The target is a STAS/SEC14 domain-containing protein from Gammaproteobacteria.

Target sequence: MKGQITITHEGDHIKVLADGEKSYQFAEALWSQVIDECQKNQCFNVLGIATTTVPIETYDALEMADLFERLEIDGQYRIAWVEMNPEAYRTIFFIESVLSNRGLPGRVFLEVEEARNWLLKASHS

Starting nanobody, numbered sequentially: QVQLVESGGGLVQPGGSLRLSCAASGFTSSIYYMGWYRQAPGKQRELVARFVEWFLEVYADSVKGRFTISGDNAKNTVYLQMNSLKPEDTAVYYCNAAIRLSGRRNDKEDYWGQGTQVTVSS

Modelled complex:
């Protein structure tokens, strides 16, 4: 099992490109690294982009909420996650709903530009 | 106590390759991640790559696709294969290891190597 991510601080957000097996182990490592980068840069806007075509399974939603709570990912963070696999949309919608019901951050998108626009529209104007 | 033994580095022409290695010893707990940061003159130290929990590869955008990090868990050693080197890759490369603190499940402490010079010039 292998996972690969790229993390870049782009001034007003942290951009994460993720390519790997959809597992709790991968998610835990990924979000731990992202949170560390947010803290180091004092930047709490996150744009995540999943590049794998493997569908996300619905059982991940409750585990993702538990993970966010354990990592203390709260309303300080503004997170946009892009899932480019359209077959994953129903799972993405379910995950977003579970997070929202617990007051946890995270919005899910099918397209990068839509996600970026949402993430940054509350910026300094 | 904790020792990070670095090897590799040197002078290479643009487009060339180098391979760094770093072996960790002198601890009883487990490694959370190992990797490299680099620092060029007049610049801040920046992340190059990490190998997290012996499976997750993390890269800075500037090196993605050119550098590959890997590791041998049995030897507590990580390797950085650096291909298609550019003059802007010139820096001192520091091995870094995050080692879990005993008695605290999620706590870790970072350790640093002495640094290895990599120079890319024509």
């Amino acid at each position: 099992m292998k996972g690969q991510i790229t993390i870049t601080h782009e001034g007003d957000h942290i951009k994460v490109l993720a390519d790997g097996e959809k597992s709790y182990q991968f998610a835990e490592a990924l979000w731990s690294q992202v949170i560390d980068e947010c803290q180091k840069n004092q930047c709490f806007n996150v744009l995540g982009i999943a590049t794998t075509t493997v569908p996300i399974e619905t059982y991940d939603a409750l585990e993702m909420a538990d993970l966010f709570e354990r990592l203390e990912i709260d309303g300080q963070y503004r997170i946009a996650w892009v899932e480019m696999n359209p077959e994953a949309y129903r799972t993405i919608f379910f995950i977003e709903s579970v997070l929202s019901n617990r007051g946890l951050p995270g919005r899910v998108f099918l397209e990068v530009e839509e996600a970026r626009n949402w993430l940054l529209k509350a910026s300094h104007s | 106590q904790v020792q990070l033994v670095e090897s590799g580095g040197g002078l290479v022409q643009p487009g060339g390759s180098l391979r760094l290695s770093c072996a960790a010893s002198g601890f009883t707990s487990s490694i959370y991640y190992m990797g490299w940061y680099r620092q060029a003159p007049g610049k801040q130290r920046e992340l190059v790559a990490r190998f997290v929990e012996w499976f997750l590869e993390v890269y800075a955008d500037s090196v993605k696709g050119r550098f590959t990090i890997s590791g041998d868990n049995a030897k507590n050693t990580v390797y950085l294969q650096m291909n298609s080197l550019k003059p802007e890759d010139t820096a001192v490369y520091y091995c870094n290891a995050a080692i879990r603190l005993s008695g605290r499940r999620n706590d870790k402490e970072d350790y640093w190597g002495q640094g290895t010079q990599v120079t890319v010039s024509s």

All structures and binding effects here are computed predictions, not measurements.

## Variant 1

With serine in place of the binder's Tyr32, tyrosine for Phe55 and proline for Glu57, the design ranks far worse. No reliable pose emerges. In CDR2, Phe55 rests against target Gln25, Phe26 and Ala29, while Glu57 pairs its backbone with target Gly3 and Ile5. Proline lacks an amide hydrogen and may interrupt that pairing.

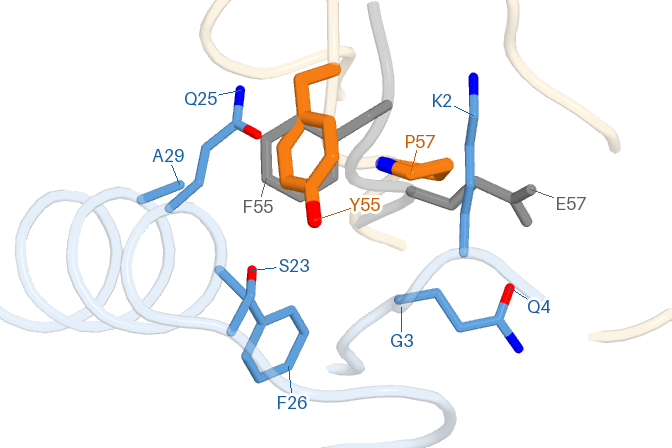
Tyr55 and Pro57 near target Gly3, Gln4 and Phe26, with old side chains gray, new ones orange and target residues blue. Only one of the repeated predictions is pictured each time, with dashes for its possible hydrogen bonds; only those that persist from model to model count as bonds in the text.

## Variant 2

Tyrosine in place of Arg50, isoleucine for Leu56 and phenylalanine for Tyr59 underperform badly in silico. Placement becomes uncertain. Originally, Arg50 hydrogen-bonds to target Gln33, Leu56 nestles among target Ile5, Phe26 and Ala29, and Tyr59 pairs backbones with target Ile5 and Ile7.

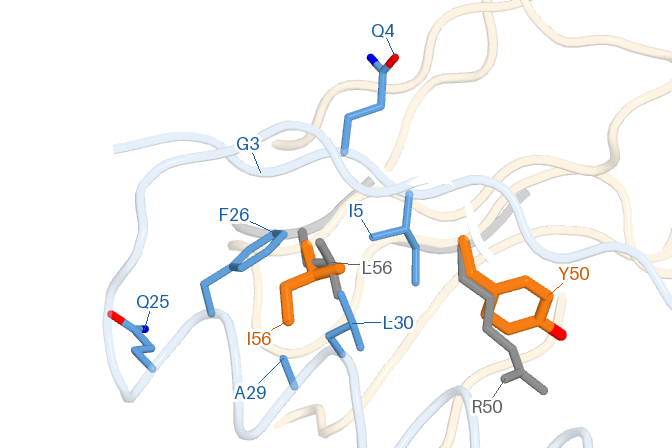
Ile56 and Tyr50, overlaid on the earlier pose, with target Ile5, Phe26 and Ala29.

## Variant 3

Given leucine in place of Val52, glutamine for Phe55, serine for Leu56 and isoleucine for Tyr59, the modelled interface deteriorates sharply. The pose is unresolved. Polar residues at 55 and 56 plausibly give up the hydrophobic cover over target Phe26 and Ala29.

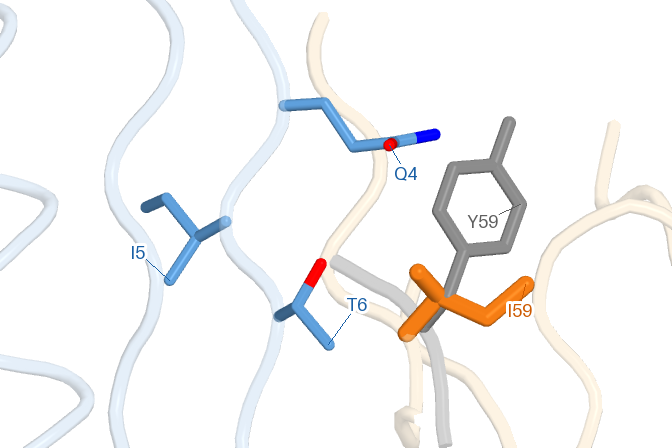
Ile59 beside target Gln4, Ile5 and Thr6.

## Variant 4

Phenylalanine in place of Tyr32, with histidine for both Phe55 and Tyr59, ranks far worse. No dependable complex is predicted. Histidine is smaller and more polar than phenylalanine, and may suit target Phe26 less well.

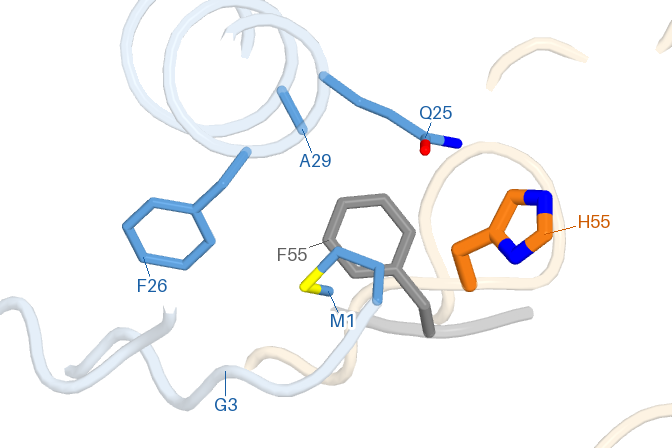
His55 near target Gln25, Phe26 and Ala29.

## Variant 5

Proline in place of Arg50 and aspartate for Glu57 underperform in silico. The binder adopts a different pose. Pro50 meets target Leu17 instead of Gln33, and Asp57 trades the backbone pairing for a salt bridge to target Lys15, close to the like-charged Glu10.

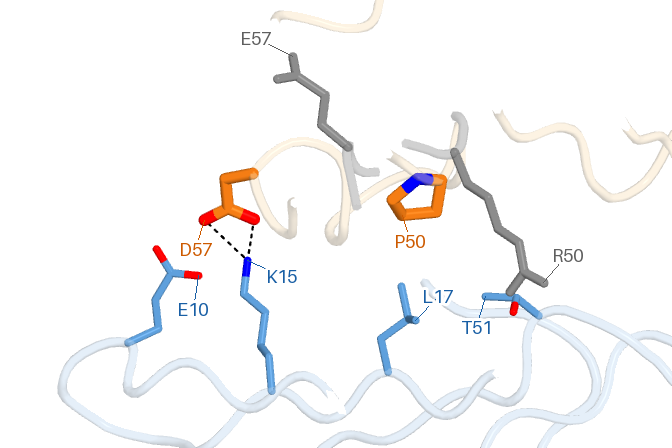
Asp57 and Pro50 with target Glu10, Lys15 and Leu17, the old binder overlaid on the new pose.

## Variant 6

The modelled interface deteriorates severely with arginine in place of Glu57, threonine for Ile99, proline for Gly103 and glycine for Arg104. No pose is trustworthy. Only Glu57 had steady target contacts, making charge reversal a suspect, though the other changes could reshape CDR3.

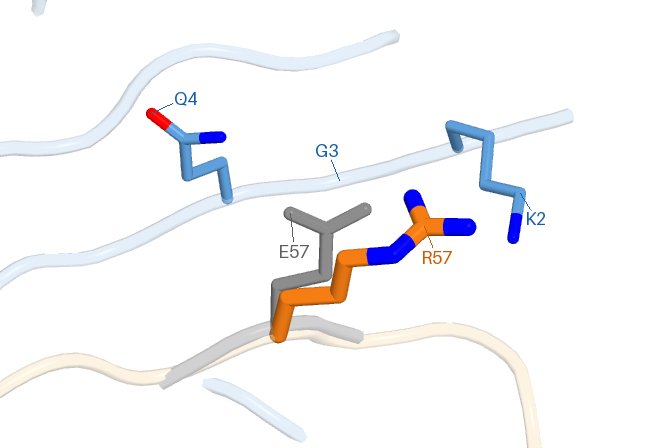
Arg57, overlaid on the earlier pose, with target Lys2, Gly3 and Gln4.

## Variant 7

Leucine in place of Tyr33 and phenylalanine for Leu56 rank far worse. The binder finds no clear placement. Tyr33 only grazes target Gln33, whereas Leu56 is central, but the contacts cannot say which change is responsible.

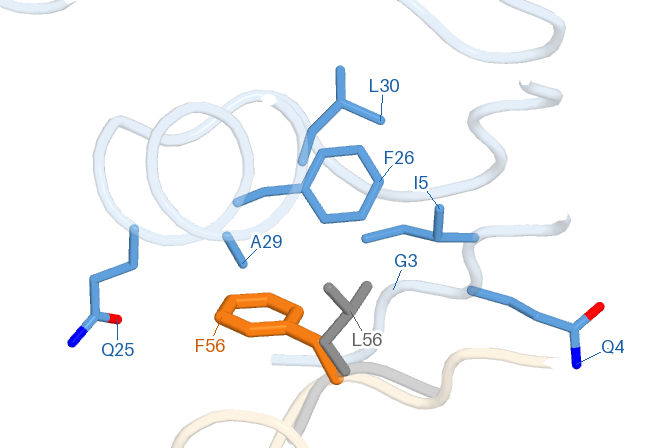
Phe56 among target Ile5, Phe26, Ala29 and Leu30.

## Variant 8

With leucine in place of Arg104, isoleucine for Asn106 and glutamate for Asp110, the design ranks better and becomes the baseline. None of these CDR3 positions had steady contacts. Now the longer Glu110 forms a salt bridge with target Lys40, and Ile106 brushes target Gln39. Binder Arg100 also pairs with target Glu28, although binder Glu53 approaches that same acid. The new charge pairs may explain the gain.

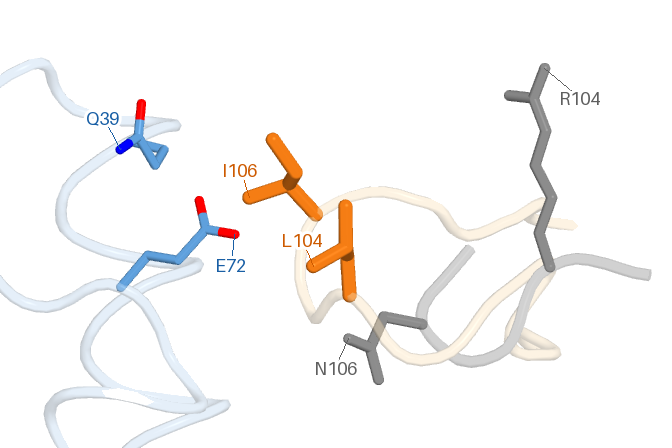
Ile106 and Leu104 with target Gln39 and Glu72, the old binder overlaid on the new pose.

## Variant 9

Lysine in place of Tyr32, tyrosine for both Glu53 and Arg105, and isoleucine for Phe55 underperform heavily in silico. Both tyrosines gain contacts along the target helix, between Glu28 and Asp36. However, Ile55 keeps only target Gln25, losing Met1, Phe26 and Ala29, and Leu56 leaves target Gly3. The added contacts apparently do not compensate.

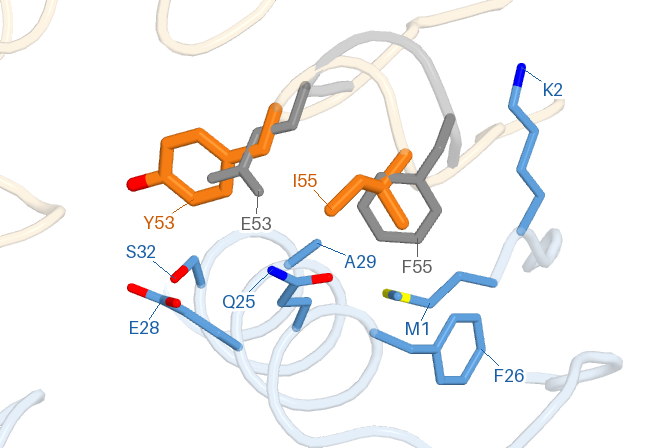
Ile55 and Tyr53 near target Gln25, Glu28 and Ala29.

## Variant 10

Lysine in place of Tyr32, phenylalanine for Tyr33, leucine for Val52 and tyrosine for Phe55 rank far worse. The pose is indeterminate. Each change is next to the target helix, where a larger residue at 52 might crowd Gln33.

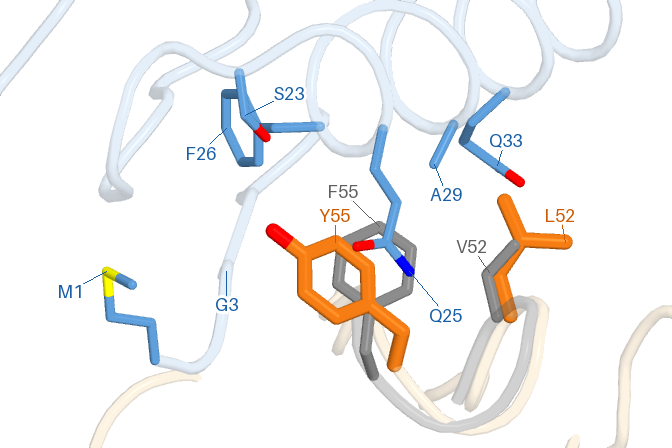
Tyr55 and Leu52 with target Phe26, Ala29 and Gln33.

## Variant 11

With alanine in place of Val52, phenylalanine for Leu56 and leucine for Tyr59, the design ranks about level with the baseline, which stays. Phe56 extends to target Leu30 and Gln33, perhaps using room left by Ala52. Leu59 preserves the backbone pairing, so that pairing does not require tyrosine. Binder Glu57 gains a salt bridge to target Lys2, while Arg100 loses its bridge to target Glu28.

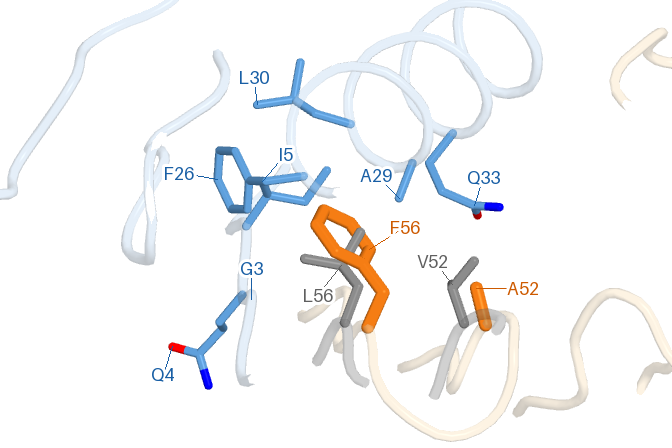
Phe56 and Ala52 with target Phe26, Leu30 and Gln33.

## Variant 12

Valine in place of Tyr33, serine for Phe55, isoleucine for Leu104 and methionine for Ile106 make the modelled interface deteriorate greatly. No convincing pose remains. Phe55 had the most extensive contacts of these, so losing its ring is the likeliest cause.

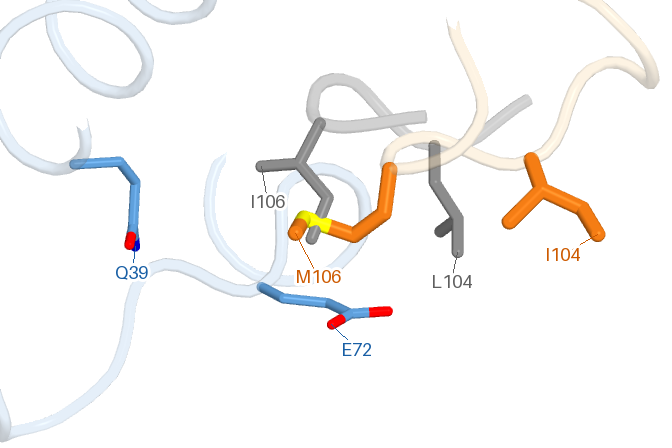
Met106 and Ile104, overlaid on the earlier pose, with target Gln39 and Glu72.

## Variant 13

Aspartate in place of Ser29 and tryptophan for Phe55 outperform the baseline in silico and are kept. Asp29 makes no steady contact. The broader Trp55 ring retains target Met1, Phe26 and Ala29 and exchanges Gln25 for Lys2 and Gly3, which may secure the target's N-terminus. Binder Tyr37 gains a hydrogen bond to target Glu37, while binder Glu53 and Arg100 both disengage from target Glu28.

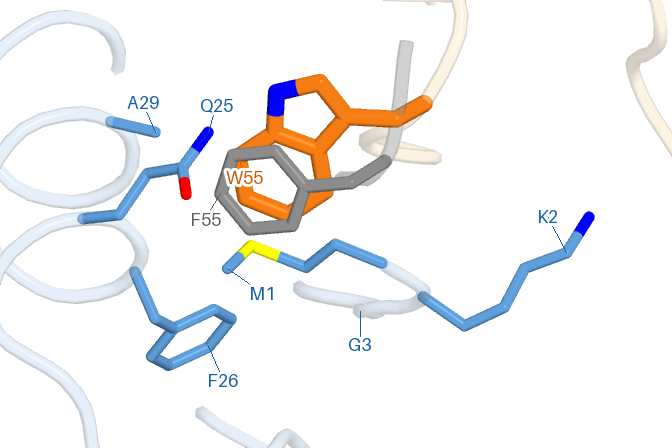
Trp55 against target Met1, Lys2, Gly3 and Phe26.

## Variant 14

Tyrosine in place of Leu56 and aspartate for Asn96 rank far worse. The binder cannot be placed reliably. Asn96 had no steady target contact, but a charge there could disturb the base of CDR3. Alternatively, Tyr56 may fit poorly beside Trp55.

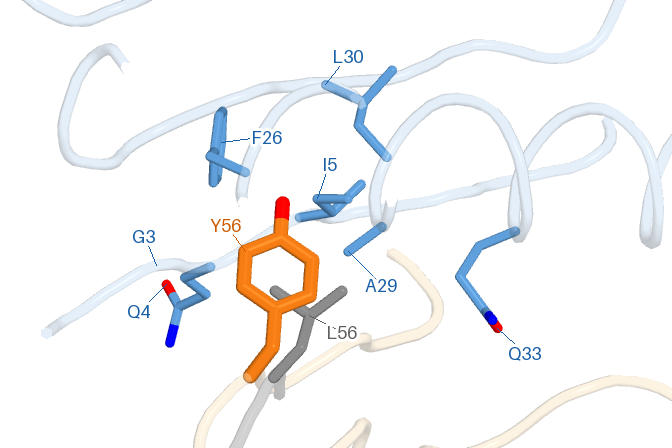
Tyr56 among target Ile5, Phe26 and Ala29.

## Variant 15

Valine in place of Tyr33 and proline for Tyr59 underperform drastically in silico. The pose is again uncertain. Proline cannot donate a backbone hydrogen bond and probably breaks the pairing with target Ile5 and Ile7.

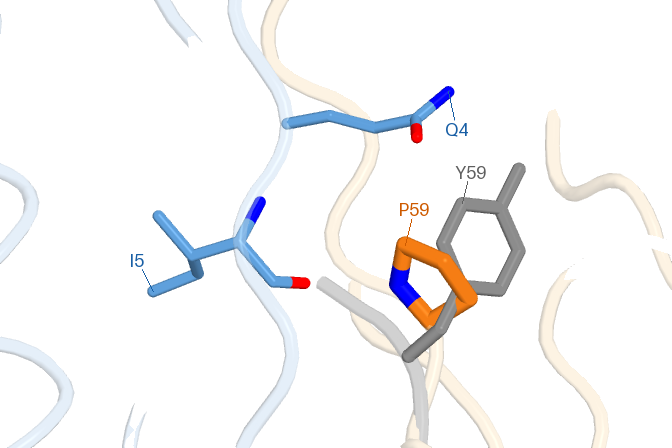
Pro59, overlaid on the earlier pose, with target Gln4 and Ile5.

## Variant 16

With phenylalanine in place of Tyr32, glutamate for Leu56, aspartate for Glu57 and valine for Ile106, the design ranks far worse. No credible pose results. Glu56 would put a charge against target Phe26, and Phe32 lacks the hydroxyl for this baseline's bond to target Gln33. Valine also shortens the side chain touching target Leu71 and Glu72.

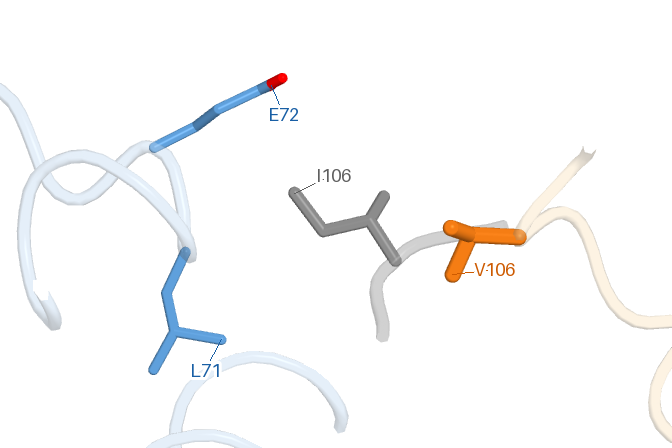
Val106, overlaid on the earlier pose, with target Leu71 and Glu72.

## Variant 17

The modelled interface improves with aspartate in place of Ser30, glycine for Glu53, alanine for Gly103 and threonine for Arg105, and all are carried forward. Direct contacts explain little: Ala103 skims target Arg70, and Thr105 gives up target Ser32. Binder Arg100 regains its salt bridge to target Glu28, possibly helped by removal of the nearby acid at 53. Binder Tyr32 loses its bond to target Gln33.

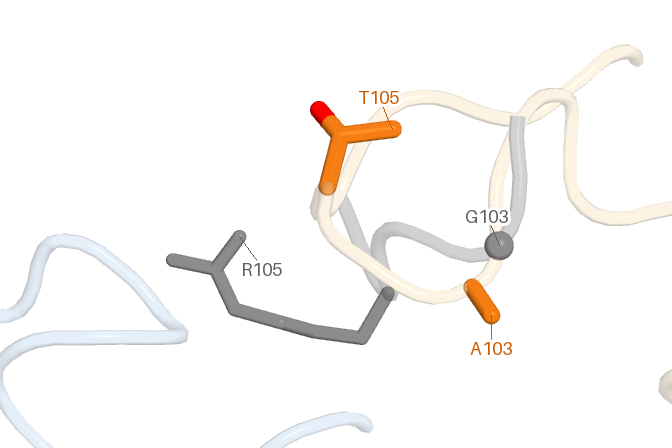
Thr105 and Ala103, the old binder overlaid on the new pose, with no target residue close enough to draw.

## Variant 18

Phenylalanine in place of Tyr33, tyrosine for both Trp55 and Leu56, and glutamine for Leu104 rank better and form the new baseline. Tyr56 keeps target Phe26 and Ala29, adds Lys2 and Gln25, and hydrogen-bonds to Glu21 and the Phe26 backbone. Tyr55 shifts to target Lys2, making a backbone hydrogen bond. Binder Trp112 gains target Lys40, while Phe33 loses the bond to target Asp36 and Glu57 its backbone pairing with target Gly3. Both tyrosines appeared separately in much worse variants, so their value probably depends on the surrounding changes.

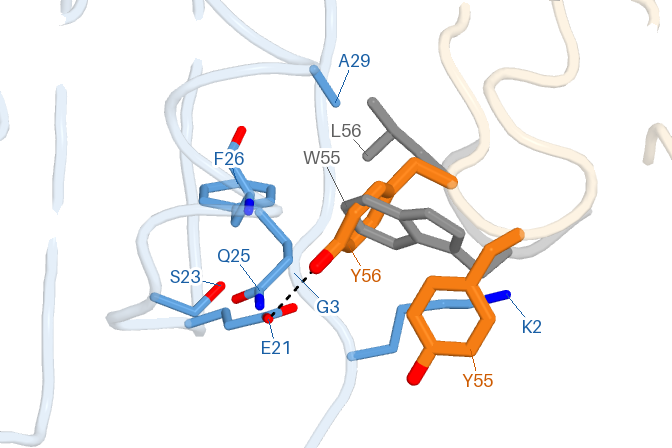
Tyr56 and Tyr55 with target Lys2, Glu21, Gln25 and Phe26.

## What the target wants

Variant 18 is the best design overall, ranking far better than the start, with a confidently predicted interface.

Final sequence: QVQLVESGGGLVQPGGSLRLSCAASGFTDDIYFMGWYRQAPGKQRELVARFVGWYYEVYADSVKGRFTISGDNAKNTVYLQMNSLKPEDTAVYYCNAAIRLSAQTIDKEEYWGQGTQVTVSS

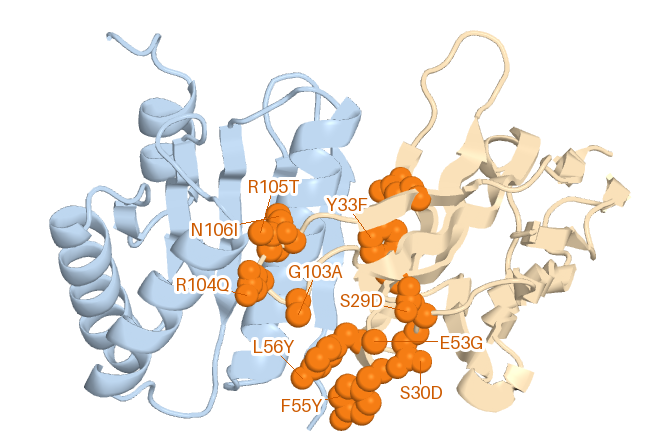
The final complex, target pale blue and binder pale orange, with side chains that differ from the start as orange spheres.

The predictions favor a CDR2 that pairs with the target's first strand and covers the adjacent helix. Binder position 59 needs a backbone able to bond with target Ile5 and Ile7, with Val58 lying against the same residues. Position 55 favors a large aromatic ring, and 56 a leucine or, given suitable neighbors, an aromatic ring over target Phe26 and Ala29. Glutamate suits 57, finally pairing with target Lys2.

Along the helix, the predictions favor complementary charges: binder Arg100 with target Glu28, Arg50 and Lys108 with target Asp36, and Glu110 with target Lys40. Binder Tyr32 and Tyr37 add hydrogen bonds to target Ser32 and Glu37, and Ile106 supplies a hydrophobic contact with target Leu71.

They disfavor proline at binder positions 57 or 59, small or non-aromatic residues at 55, serine or glutamate at 56, and replacing Tyr32, Arg50 or Glu57. Every variant combines several changes, so these preferences are inferred from patterns rather than isolated effects.